The target was a cyclophilin TM1367-like domain-containing protein from the TACK group of archaea, and the sequence used may represent a single domain of it: MKHKIHIDVESSKIILKLDDTYSPKTVNEFVEKLPFTVDLNVWGDEIYSSKSPITQPEENAKSPVELNDVAYWPTGKAICLFYGPTPIGNPGEITPASPVNVIGKVVSPDKSILSMVDGTKATFRKA

The site combined an aromatic patch with neighboring loops rich in proline and glycine. Against it stood a 65-residue minibinder with three helices, which began as: MKKYILNKKEREEIEEKLRKRYREYYGGDEKEEEKFIKSFFRFYDFIVEDDEDYEGTLEYIFSRL

Structure prediction before any mutation:
Amino acid sequence: MKHKIHIDVESSKIILKLDDTYSPKTVNEFVEKLPFTVDLNVWGDEIYSSKSPITQPEENAKSPVELNDVAYWPTGKAICLFYGPTPIGNPGEITPASPVNVIGKVVSPDKSILSMVDGTKATFRKA
Amino acid sequence: MKKYILNKKEREEIEEKLRKRYREYYGGDEKEEEKFIKSFFRFYDFIVEDDEDYEGTLEYIFSRL
């Protein structure tokens, strides 16, 4: 099951393509809980959200992750977008704060978004 | 309860590790280096406020600096 999700951030839009290969229960709950509004913050080259309505535990959780992965972080109930390395982990790897459930990829990633989203509200919704 | 409340020495040690890491990853824009460090401590605050098991999460994070 593949869905496109829009994140509306001020006057910009981020597009995600869901992929339920690794975390099907998490992806299903993510879709069921749309739309929802969270705050976005930046941590290195990662965007992470405030607490989302998703409650899944770890589901085939990964660390490290791949460039442009979108994941659910059970520890903080957050949605994470990995545009590049975080402040921790080994050089050349993208290391989340703890293992995360990968739920998809950012479509046409534009890293300049990192300078615009920190401390902003964002609404996740079906395309 | 023992918390990861950083004293000045501990904070300075973490900042030194972060500066070294930033320079290894990105090469050195001084303004961006300071933003990188600020983002780390903002995430620290987020963990302390919102994470039910923040001590475990912080231990994991600090072990990977």

On the target, W43, Y48 and W73 made up the aromatic patch, with A97 and T75 nearby. A loop ran from P85 to P91, and D45 and D118 supplied negative charge. The binder's second helix lay across the aromatic patch, while its first and third helices reached the loop. All structures and effects described here were computed rather than measured, with each outcome drawn from a comparison of predicted interfaces. Every mutant was built on the current lead, meaning the best design up to that point, and judged against it.

The first mutant was F40V, in the second helix, where the phenylalanine had rested against the target's W43 and P87. Predicted binding was reduced, and the binder could no longer be placed reliably. Valine is hydrophobic but short, so it probably could not span the gap between the tryptophan and the proline.

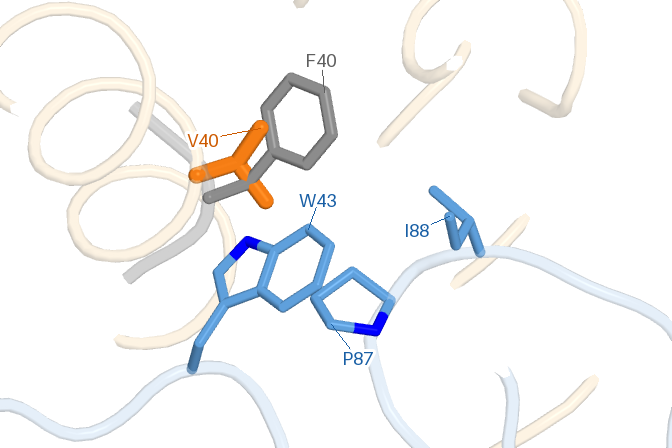
The F40V substitution, with the old side chain in gray, the new one in orange, and target residues W43, P87 and I88 in blue. Throughout, dashed lines are the polar contacts of just the one model drawn; some don't hold up in repeat predictions, and the text doesn't count them.

One turn along the helix, F43E replaced a ring that sat among the target's W43, Y48, W73 and A97. This reduced predicted binding and left no dependable model of the complex. A carboxylate would presumably have to shed water to enter that aromatic pocket, with little in return.

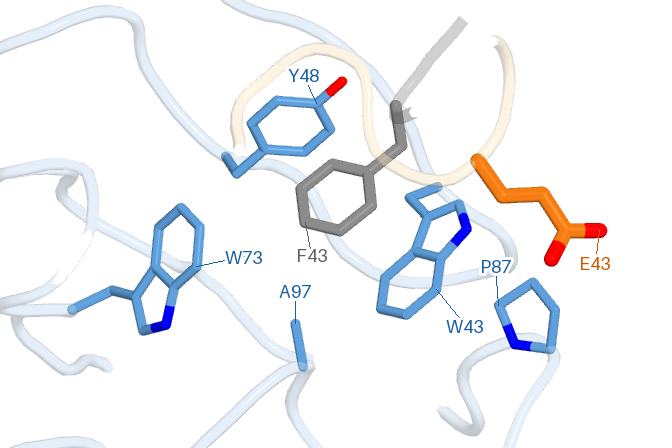
F43E with the target's W43, Y48, W73, P87 and A97.

In the third helix, Y60V removed a tyrosine that hydrogen-bonded to the target's S63 and leaned on its A97 and S98. The mutant showed reduced predicted binding, with no well-defined placement. Valine has neither the reach nor the hydroxyl of tyrosine, and either loss could have mattered.

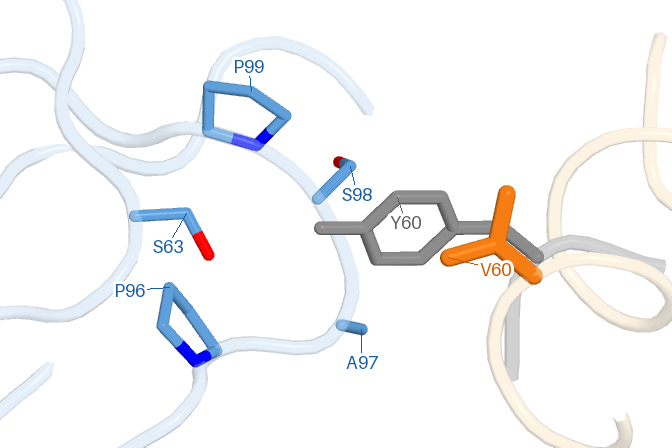
Y60V beside target residues S63, P96, A97, S98 and P99.

F46H altered a second-helix ring that touched the target's Y48, S50 and W73. Predicted binding was essentially unchanged, so the starting design remained the current lead. The histidine stayed against the target's Y48 and formed a hydrogen bond to it, which may have offset the packing lost elsewhere on the patch.

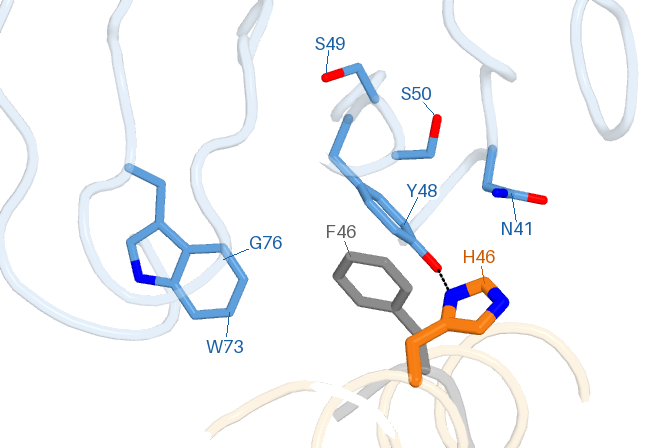
F46H and the surrounding target residues, including Y48, S50 and W73.

Next door, I47K put a lysine in place of an isoleucine that lay against the target's W73. The result was reduced predicted binding and an uncertain complex. The likely cause was the exchange of a compact hydrophobic contact for a flexible, charged side chain.

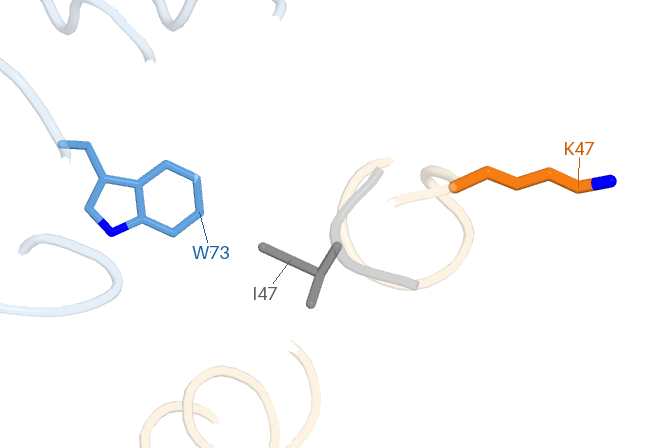
I47K near the target's W73, with the mutant overlaid on the earlier design's pose.

L18P fell in the first helix, at a leucine that only grazed the target's P87. It left predicted binding about the same and was not kept. The proline made no lasting contact itself, but the binder's R21 and Y26 gained hydrogen bonds to the target backbone at I88 and T86, respectively. Meanwhile, the binder's F36, F40 and Y60 lost their respective contacts with the target's G44, W43 and S63. Proline usually strains a helix, yet here the gains and losses seem to have balanced.

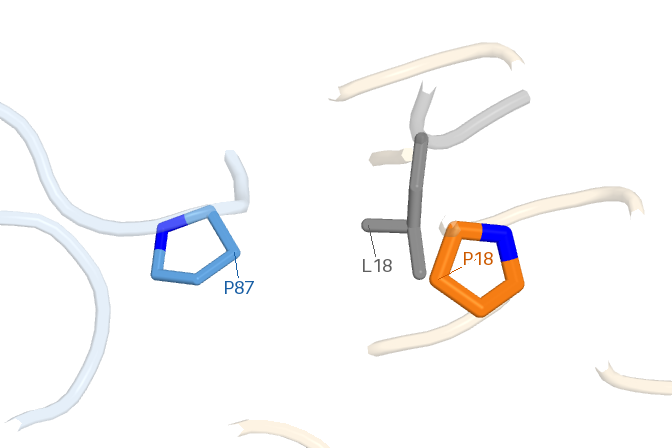
L18P alongside the target's P87.

I61K changed a third-helix isoleucine nestled against the target's I88 and A97. Predicted binding was reduced, and no convincing arrangement of the chains emerged. Neither of those nonpolar side chains could compensate a charge, which probably made lysine a poor fit.

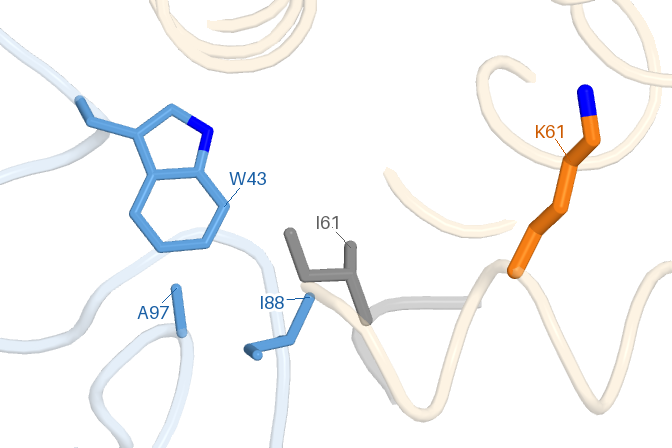
I61K superimposed on the earlier design's pose, with target residues W43, I88 and A97.

In the loop between the second and third helices, D51L replaced an aspartate that contacted the target's T75. Predicted binding was greatly improved, and this mutant became the current lead. The leucine met the same threonine, plausibly offering its methyl group a better partner and avoiding the cost of partly burying a charge. Farther away, the binder's Y25 traded its contact with the target's P91 for a hydrogen bond to the backbone of T86, and the binder's Y60 let go of the target's S63 and S98. These modest contact changes did not fully explain the size of the gain.

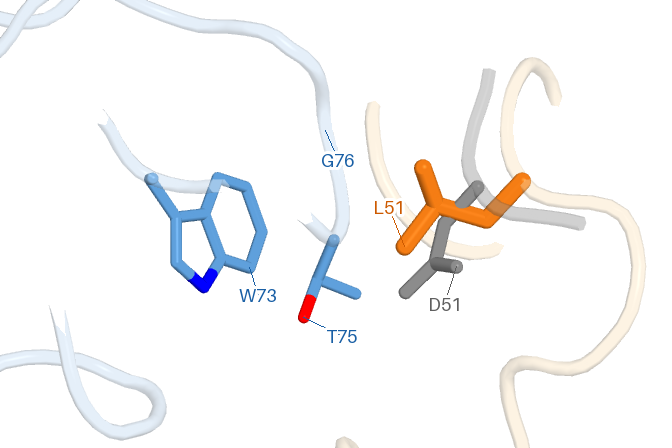
D51L with the target's W73, T75 and G76.

F40E+R42W+I61V+L65M was built on that new lead. There, F40 touched the target's W43 and P87, while R42 hydrogen-bonded to the target's N41 and formed a salt bridge with its D118. I61 contacted the target's W43, I88 and A97, and L65 just brushed its P87 and I88. Together the substitutions sharply reduced predicted binding, and the binder had no reliable position. Charge at a hydrophobic position and loss of the salt bridge were both plausible causes, but their effects could not be separated.

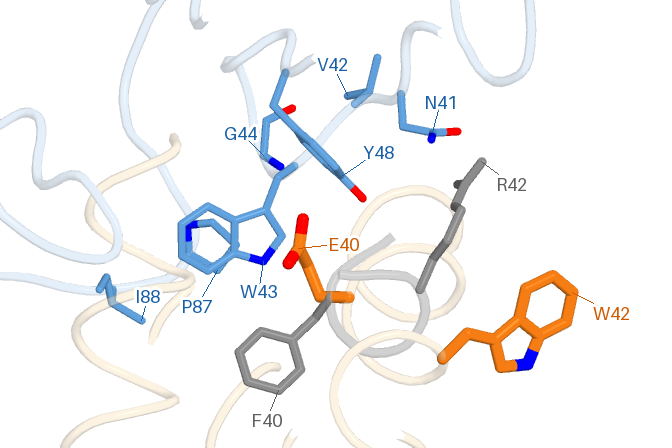
R42W and F40E overlaid on the earlier design's pose, among target residues including N41, W43, Y48 and P87.

Y25F+Y26Q+F40I+Y60F changed aromatic residues in all three helices. Y25 had touched the target's P85 and bonded to its T86 backbone, and Y26 had hydrogen-bonded to the target's D45. F40 had rested on the target's W43 and P87, and Y60 on its I88 and A97. Predicted binding was greatly reduced, and the binder shifted on the surface. Of the new residues, only I40 kept a steady contact, with the target's W43. The binder's F36 came away from the target's G44 and P87, while I5 of the binder reached the target's T75, and I14 reached its I88 and A97. Losing hydroxyls and ring surface together may have loosened the original arrangement.

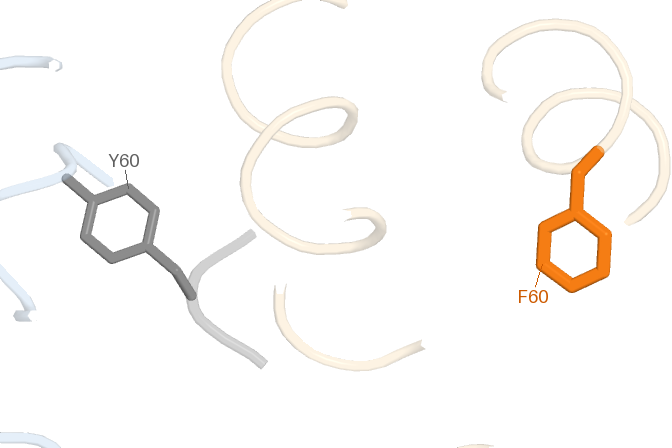
Y60F, with the old binder laid onto the new pose and no target residue near enough to draw.

In F36W+F40W+T57V+R64N, the phenylalanines being replaced shared the target's P87, with F36 also against its G44 and F40 against its W43. T57 had skimmed the target's W73, T75 and A97, and R64 had lain along the target's I88 while making a backbone hydrogen bond to its G89. This combination reduced predicted binding. Both tryptophans kept the old partners, and W36 added a hydrogen bond to the target's D45. V57 stayed peripheral, and N64 retained the backbone bond but lost the packing on the target's I88. That loss, or crowding by the larger rings, may have outweighed the added contacts.

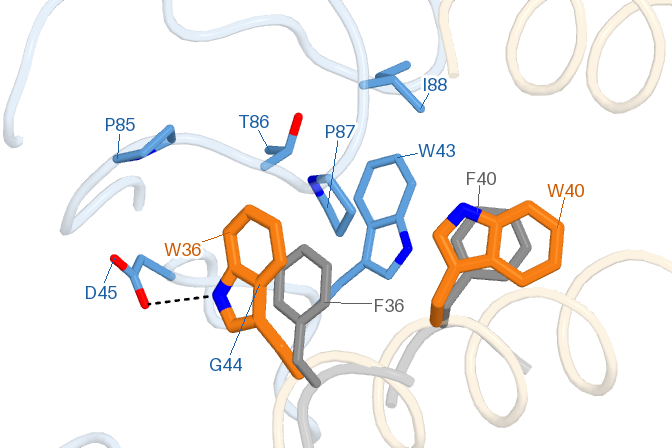
F36W and F40W facing the target's W43, G44, D45 and P85 through I88.

S39R lengthened a second-helix residue that had made only glancing contact with the target's V42, W43 and G44. There was no appreciable change in predicted binding, and the substitution was not carried forward. The arginine lay against the target's V42 and formed a salt bridge with its D118, while the binder's Y25 lost its backbone hydrogen bond. Since the binder's R42 already paired with that aspartate, another arginine perhaps had little to add.

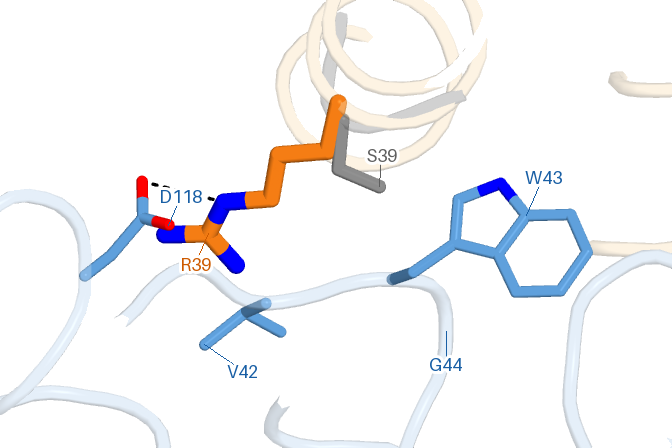
S39R with target residues V42, W43, G44 and D118.

M1Q+Y26F+K35R+F36Y included two positions, M1 and K35, with no consistent target contact. Y26 had hydrogen-bonded to the target's D45, and F36 had sat against its G44 and P87. Predicted binding improved, making this the current lead. Q1 and F26 made no steady contact, but R35 formed a salt bridge with the target's D45 and a hydrogen bond to its G44 backbone. Y36 preserved the ring's packing and added hydrogen bonds to the target's D45 and P85 backbone. In effect, the second helix took over the aspartate from the first. This network probably accounted for the gain, even with the binder's E32 now close to the same negative charge, although no substitution was tested alone.

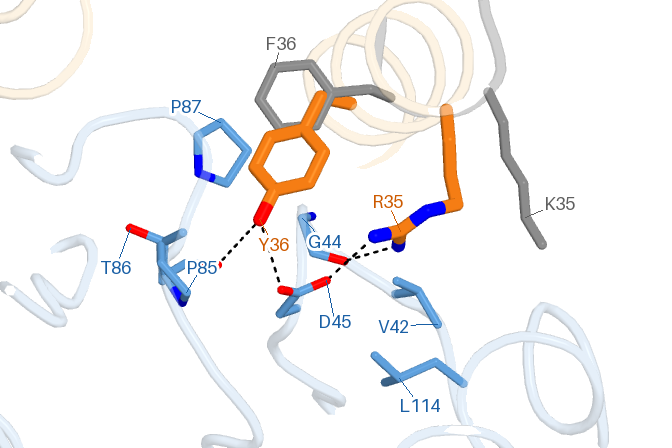
F36Y and K35R amid target residues including G44, D45, P85 and P87.

F43N exchanged the phenylalanine seated among the target's W43, Y48, W73 and A97 for an asparagine. A large reduction in predicted binding followed. Of those partners, the asparagine reached only W43. Taken with F43E, this suggested that charge was not the whole problem, and that the pocket needed a large nonpolar side chain to fill it.

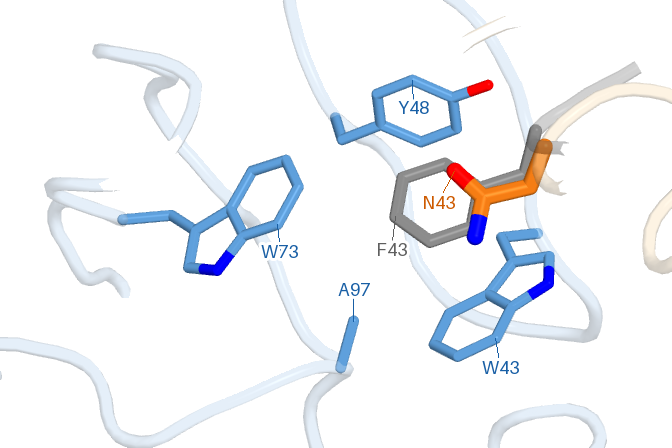
F43N with the target's W43, Y48, W73 and A97.

G28Y added a ring to the loop after the first helix, where the glycine had no regular contact with the target. Predicted binding stayed much the same, and the current lead stood. The binder's R21 gained a hydrogen bond to the target's P87 backbone, but the tyrosine itself found no partner, apparently lying too far from the surface.

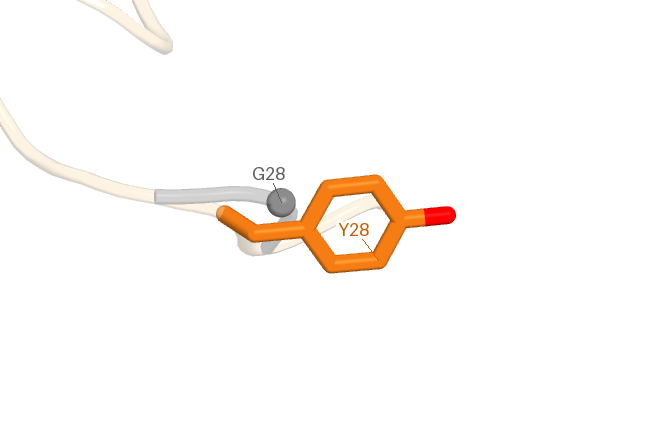
G28Y, with no target residue close enough to be shown.

Y22M+S39W+R42H+R64L involved all three helices. In the current lead, Y22 touched the target's P87 and bonded to its backbone, while S39 touched the target's W43 and bonded to its G44 backbone. R42 engaged the target's N41 and D118, and R64 rested on its I88. Predicted binding was strongly reduced, with no trustworthy placement of the binder. Lost polar contacts and a bulky tryptophan at a close approach could each have contributed.

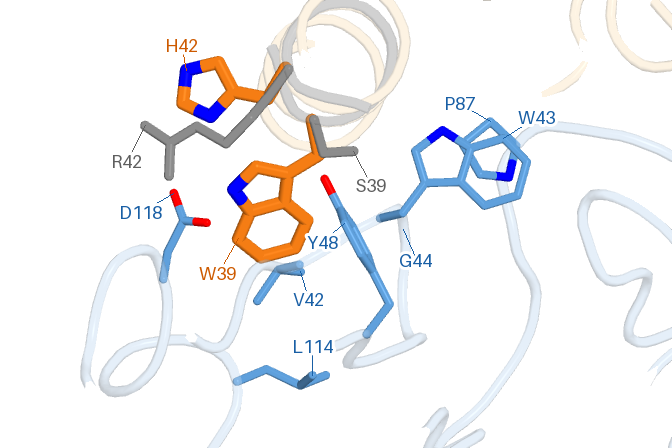
S39W and R42H near target residues including V42, W43, G44 and D118.

E16K reversed the charge of a first-helix residue that had no persistent contact with the target. Predicted binding was effectively unchanged, and the mutant was not retained. The lysine made no steady contact either, as would be expected of a position facing solvent.

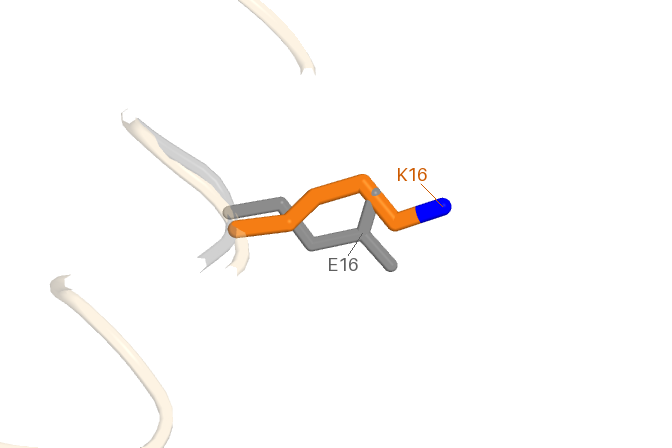
E16K, with no target residue within drawing range.

The best design overall was therefore M1Q+Y26F+K35R+F36Y+D51L, with a confidently modelled interface and greatly improved predicted binding relative to the start. Its sequence was: QKKYILNKKEREEIEEKLRKRYREYFGGDEKEEERYIKSFFRFYDFIVEDLEDYEGTLEYIFSRL

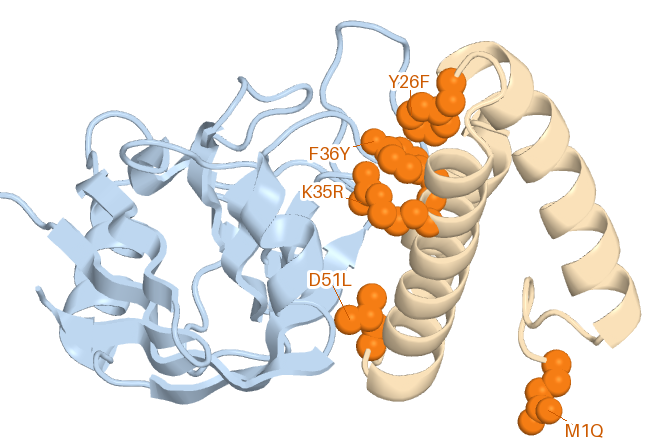
The whole final complex, with the target in pale blue, the binder in pale orange and the side chains that differ from the start as orange spheres.

For this target, the predictions favored a hydrophobic center built on the binder's second and third helices. It needed a large nonpolar ring at binder position 43 for the aromatic pocket, and did best with phenylalanine at 40, isoleucine at 47 and 61, and tyrosine at 60. Leucine was much preferred to aspartate at binder position 51, opposite the target's T75, while position 46 tolerated histidine.

Around that center, the favored design used R35 and Y36 to engage the target's D45 and nearby backbone, R42 to pair with the target's D118, and Y22 and R64 to hold the target's P87 and I88 loop, though the evidence for these came only from combined substitutions. Another arginine facing the target's D118 brought no predicted benefit, nor did changes at binder positions 16 and 28. Above all, the predictions argued against putting glutamate or asparagine at binder position 43, placing lysine at 47 or 61, or shrinking the rings at 40 and 60 to valine.